# Side-chain replacements in a minibinder against a Hydrogenedentes protein

The target was the phospholipase/carboxylesterase/thioesterase domain-containing protein from Hydrogenedentes bacterium.

Target sequence: MIEEVDNDDQIQINRMPIQFSSYHSVQIPNGDYPDPPALIIATHGYGQSCKGFIKHFAPFRDKNILVVAPQGMNQFYWKNGRPGFSWMTRYMREYTITDNLDYMMQLYENIKEEYGFDSEKVFLLGFSQGVAMAFRFASSGHIKPRGVIACGGDLPPDTNEKLDSLEPYPVLVVHGTKDKTVVQQKGEECIEALTKHNFSVEKHFHNEGHEIPDDTVTVIGDWIEKQLSG

Starting binder: DDDDDYQELLNEELDPKEAVEFARIFNSTVLVDDDALDAGLAALLASGRKITPSDVMSFLYHLADGSSAEDFLAR

All structures and binding effects described here were computed, not measured.

## L9A

Binder L9, in helix 1, rested against target W78. Set against the starting design, which was the first reference, the L9A mutant was predicted to be a weaker binder and was dropped. Alanine still reached W78, but its single methyl group probably covered less of the indole ring than leucine had.

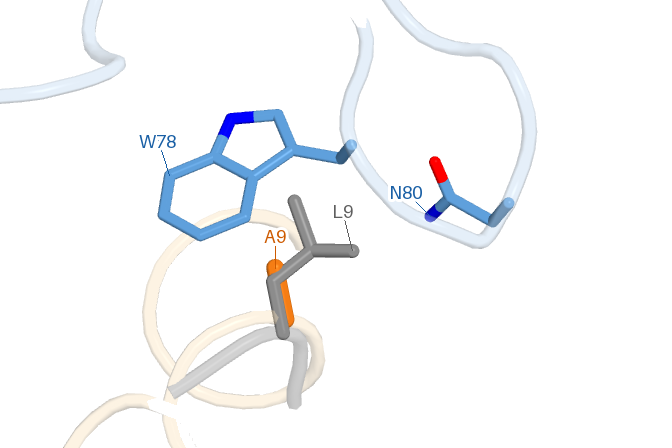
L9A beside target W78 and N80, with the old side chain in gray, the new one in orange and target residues in blue. Each close-up shows one of several predicted models, with close polar atoms joined by dashes; a bond that most other predictions lack is treated as absent in the text.

## L31N

Binder L31, in a loop, lay against target R93. Introducing L31N improved the predicted affinity, and this mutant became the reference. Asparagine kept the R93 contact and added a hydrogen bond to target R90. A neutral hydrogen-bond acceptor plausibly suited these two arginines better than a hydrocarbon did.

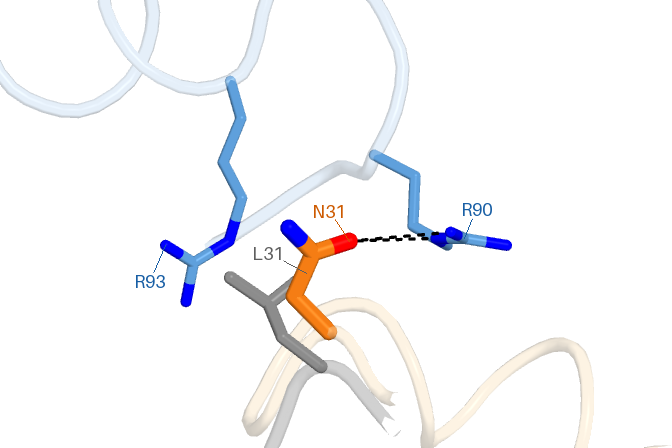
L31N with target R90 and R93.

## S28G+S58N

Binder S28, in helix 2, touched target M88 and T89 and made hydrogen bonds with the M88 backbone and R93. Binder S58, in helix 4, hydrogen-bonded to the backbone of target K180 and touched T181. With both replacements, the modelled result was an improvement in binding, so both were carried forward.

G28 kept only its backbone hydrogen bond to R93. N58 lay against K180 and T181, with a backbone-to-backbone hydrogen bond to the latter, and binder Y61 gained contact with target K186. Helix 4 may have seated better, though neither replacement was tested alone.

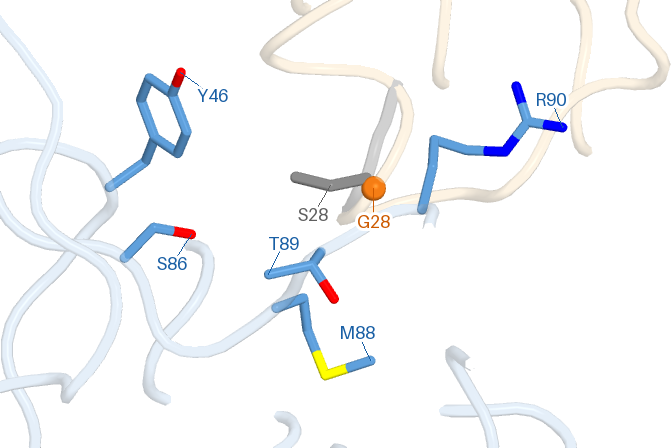
S28G with target Y46, S86, M88, T89 and R90.

## D2E+N27D

Binder D2, in the N-terminal loop, formed a salt bridge with target K55, while binder N27, in helix 2, touched target R90. There was reason to expect weaker binding from D2E+N27D, and the reference stayed.

E2 lost the salt bridge and only grazed target G52. D27 touched R90 without forming a salt bridge, and binder N31 lost its hydrogen bond to that arginine. Either disruption could have been responsible.

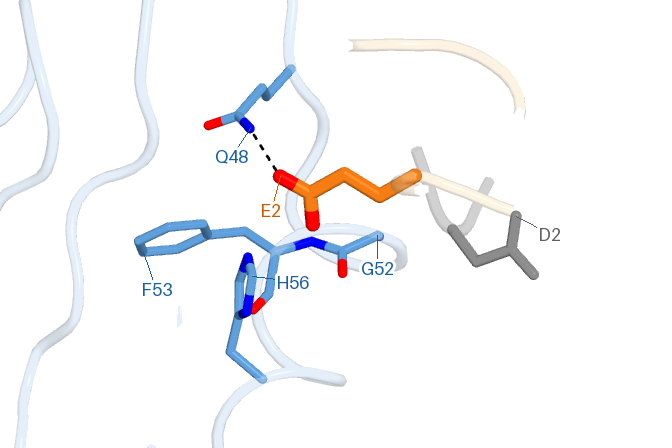
D2E near target Q48, G52, F53 and H56, with the old binder overlaid on the new pose.

## L9P

This mutant again replaced binder L9, the helix 1 neighbour of target W78. Compared with the reference, it was a weaker binder in the prediction and was discarded. Proline still met W78, but binder D3 lost contacts with target Q48 and S49. Like alanine, proline lacks leucine's reach, and it may also have strained the helix.

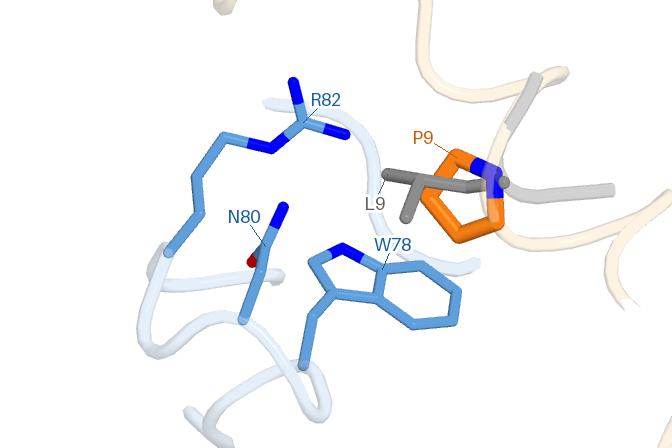
L9P with target W78, N80 and R82.

## L9A+D65Q

Binder L9 leaned on target W78, and binder D65, in helix 4, formed a salt bridge with target K186 close to the like-charged target E189. Introduced together, L9A+D65Q compromised the computed affinity, and neither was kept.

A9 still touched W78. Q65 avoided the charge conflict but traded the salt bridge for simple contact with K186. Since L9A had already fared worse alone, the effect of D65Q remained unclear.

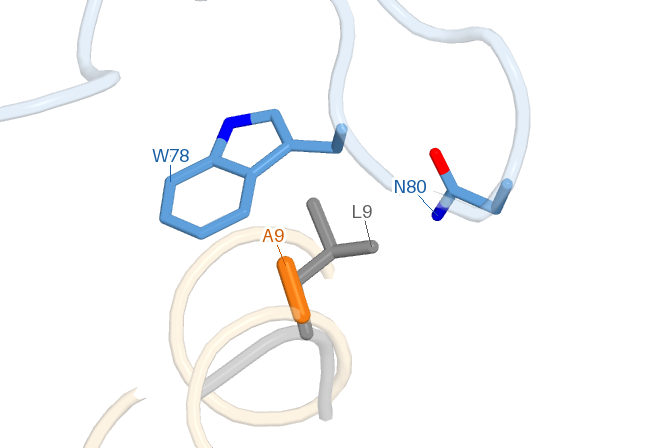
The L9A replacement of L9A+D65Q, with target W78 and N80.

## T29S+S54T

Binder T29, in helix 2, nestled against target Q129 and hydrogen-bonded to it, while its backbone bonded to target R93. Binder S54, in helix 4, hydrogen-bonded to target T181. Taking on T29S+S54T brought a predicted loss of binding, so the reference stood.

Those hydrogen bonds all survived. However, S29 no longer fitted closely against Q129, T54 pressed on target K180 and T181, and binder P53 left target W78. Removing one methyl group, adding the other, or both may have spoiled the fit.

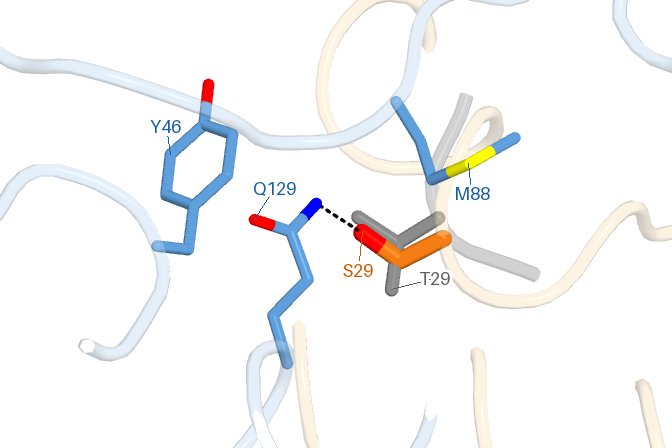
T29S with target Y46, M88 and Q129.

## N31R

Binder N31 hydrogen-bonded to target R90 and touched target R93. N31R was expected to make binding weaker, so asparagine stayed.

Arginine found a salt bridge with target E94, but gave up the R90 bond and put positive charge beside R93. Binder F22 and P53 also lost target W78, and binder E13 lost its bond to target K79. These costs apparently outweighed the new ion pair.

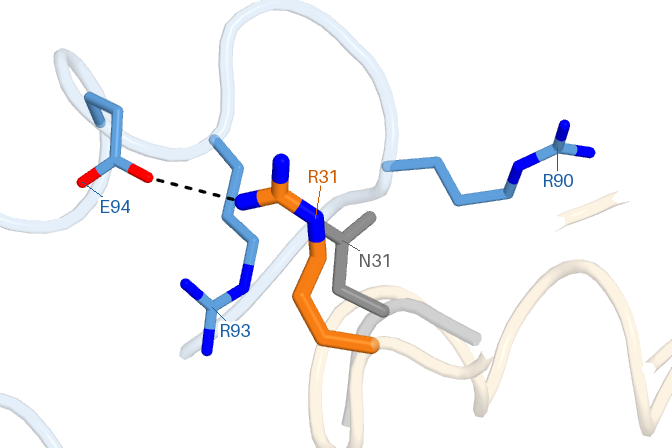
N31R with target R90, R93 and E94.

## Y6Q

Binder Y6, in helix 1, sat among target Q48, W78 and F127. Against the reference, the Y6Q mutant was modelled as a weaker binder and was set aside.

Glutamine kept Q48 and W78 and hydrogen-bonded to the backbone of target G47, but lost F127. Binder D3 also lost its hydrogen bonds to target S49. The ring probably supplied bulk that a flexible amide could not replace.

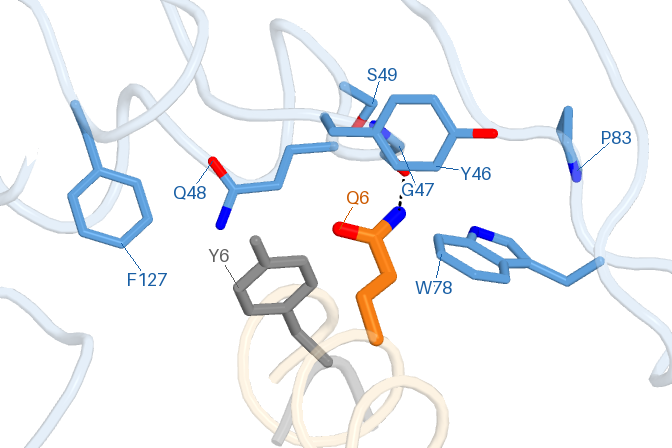
Y6Q among target residues including G47, Q48, W78 and F127.

## L10M

Binder L10, in helix 1, only brushed target W78 and H210. With L10M introduced, predicted affinity was about conserved, and the reference was unchanged. Methionine was similarly peripheral, skimming W78 and target T181. Binder Y6, F22 and P53 lost contact with W78, so the contacts did not fully explain the neutral result.

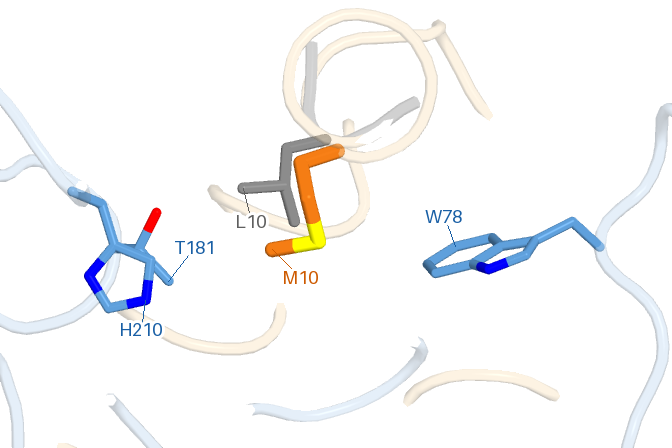
L10M with target W78, T181 and H210.

## I25R

In the reference, binder I25, in helix 2, made only glancing contact with target Y46. The computed result of I25R was an improvement in binding, and this mutant became the reference.

Arginine hydrogen-bonded to Y46 and lay against target F76, its long chain and polar tip likely reaching what isoleucine could not. The gain came even though binder Y6 lost target F127 and binder E12 lost its salt bridge to target K79.

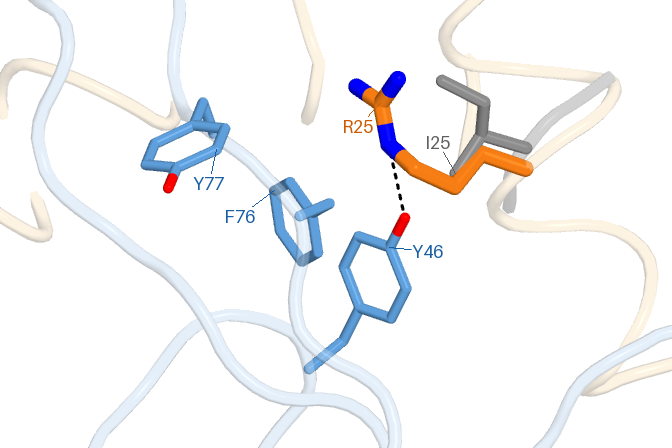
I25R with target Y46, F76 and Y77.

## S54D+N58D

In helix 4, binder S54 hydrogen-bonded to target T181, while binder N58 touched target K180 and T181 and shared a backbone hydrogen bond with the latter. There was reason to expect far weaker binding from S54D+N58D, and the pair was rejected.

D54 kept its hydrogen bond, but D58 retained only K180, and binder Y61 lost target K186. Two carboxylates a helical turn apart may have repelled each other and been costly to strip of water, with no salt bridge in return.

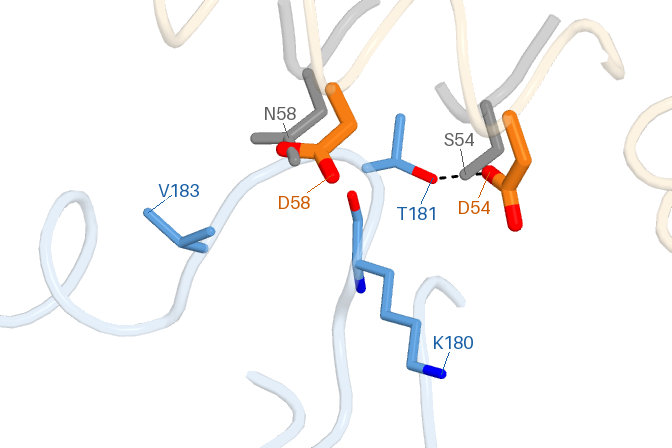
S54D+N58D with target K180, T181 and V183.

## D34E

Binder D34, in helix 3, formed a salt bridge with target R90. Set against the reference, the D34E mutant was predicted to be a roughly equivalent binder and was not adopted. Glutamate kept the bridge and lay along R90, while binder N31 lost some contact there. Charge seemed to matter more than length.

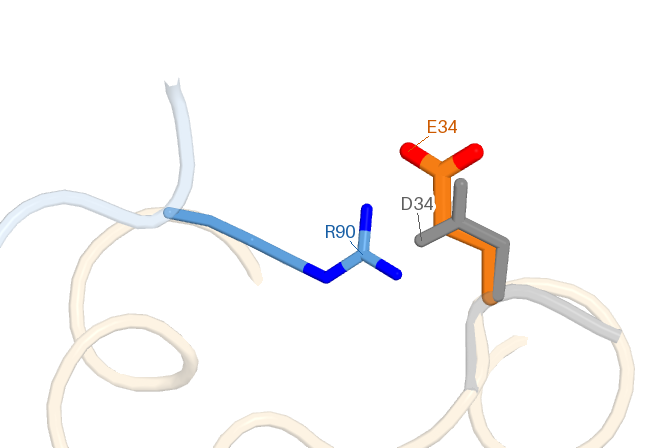
D34E with target R90.

## Q7T

Binder Q7, in helix 1, hydrogen-bonded to the backbone of target H210. Introducing Q7T left the modelled affinity about the same, and glutamine stayed. Threonine made no lasting target contact, which suggested that the original bond contributed little, perhaps because water could replace it.

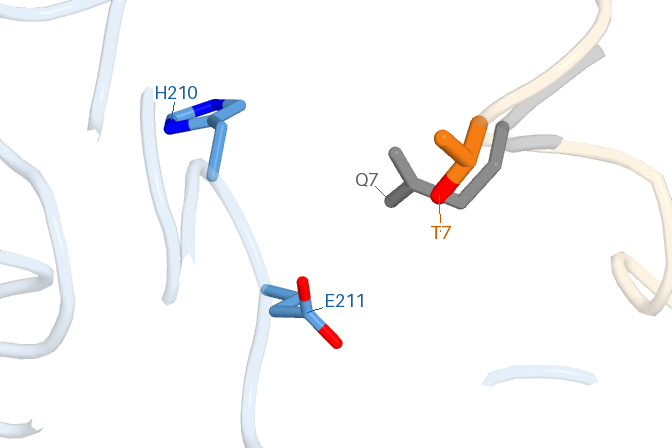
Q7T with target H210 and E211.

## D1E

Binder D1, at the N-terminus, hydrogen-bonded through its backbone to target S49. Taking on D1E produced essentially no change in predicted binding, so the reference was retained. E1 instead formed a salt bridge with target K55, plausibly an even trade for a flexible chain end.

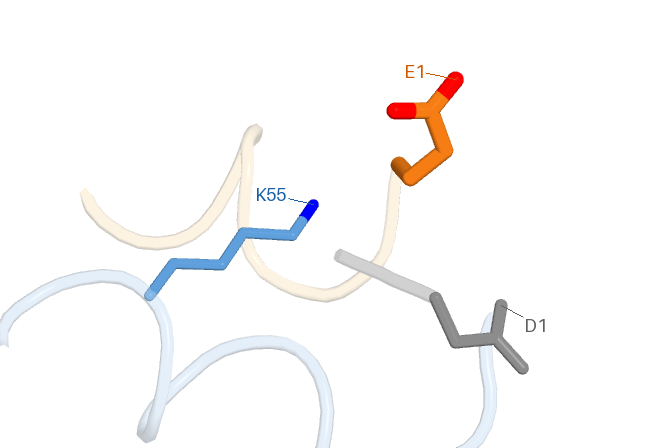
D1E with target K55, the old binder overlaid on the new pose.

## The final design and what the predictions favored

The best design carried I25R+S28G+L31N+S58N. It was predicted to bind far better than the starting design, with a confidently modelled interface.

Final sequence: DDDDDYQELLNEELDPKEAVEFARRFNGTVNVDDDALDAGLAALLASGRKITPSDVMNFLYHLADGSSAEDFLAR

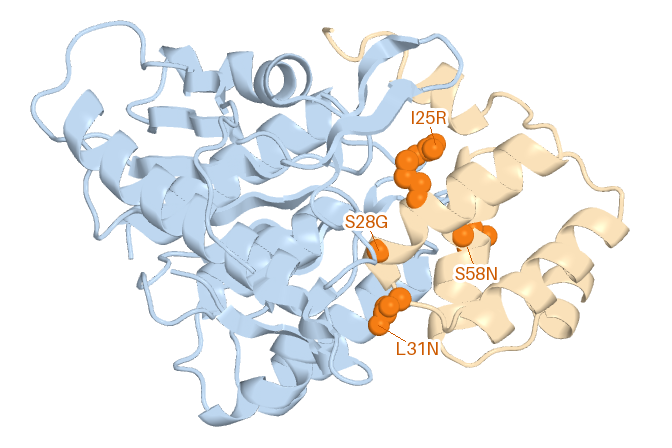
The final complex, with the target in pale blue, the binder in pale orange and side chains that differ from the start as orange spheres.

The predictions favored bulky side chains around target W78, particularly tyrosine at binder position 6 and leucine at 9. Binder F22 and F26 covered target Y46, though neither was varied. At binder position 25, a long, hydrogen-bonding arginine did better than isoleucine.

Beside target R90 and R93, neutral asparagine was preferred at binder position 31, and either acid served at 34. Binder G28 and N58 were favored as a pair, while D2, N27, T29, S54 and D65 looked worth keeping, on evidence from double mutants only. Binder positions 1, 7 and 10 each tolerated the one replacement tried.

The predictions argued against alanine or proline at binder position 9, losing the ring at 6, positive charge at 31 and, most strongly, paired aspartates at 54 and 58 facing target T181.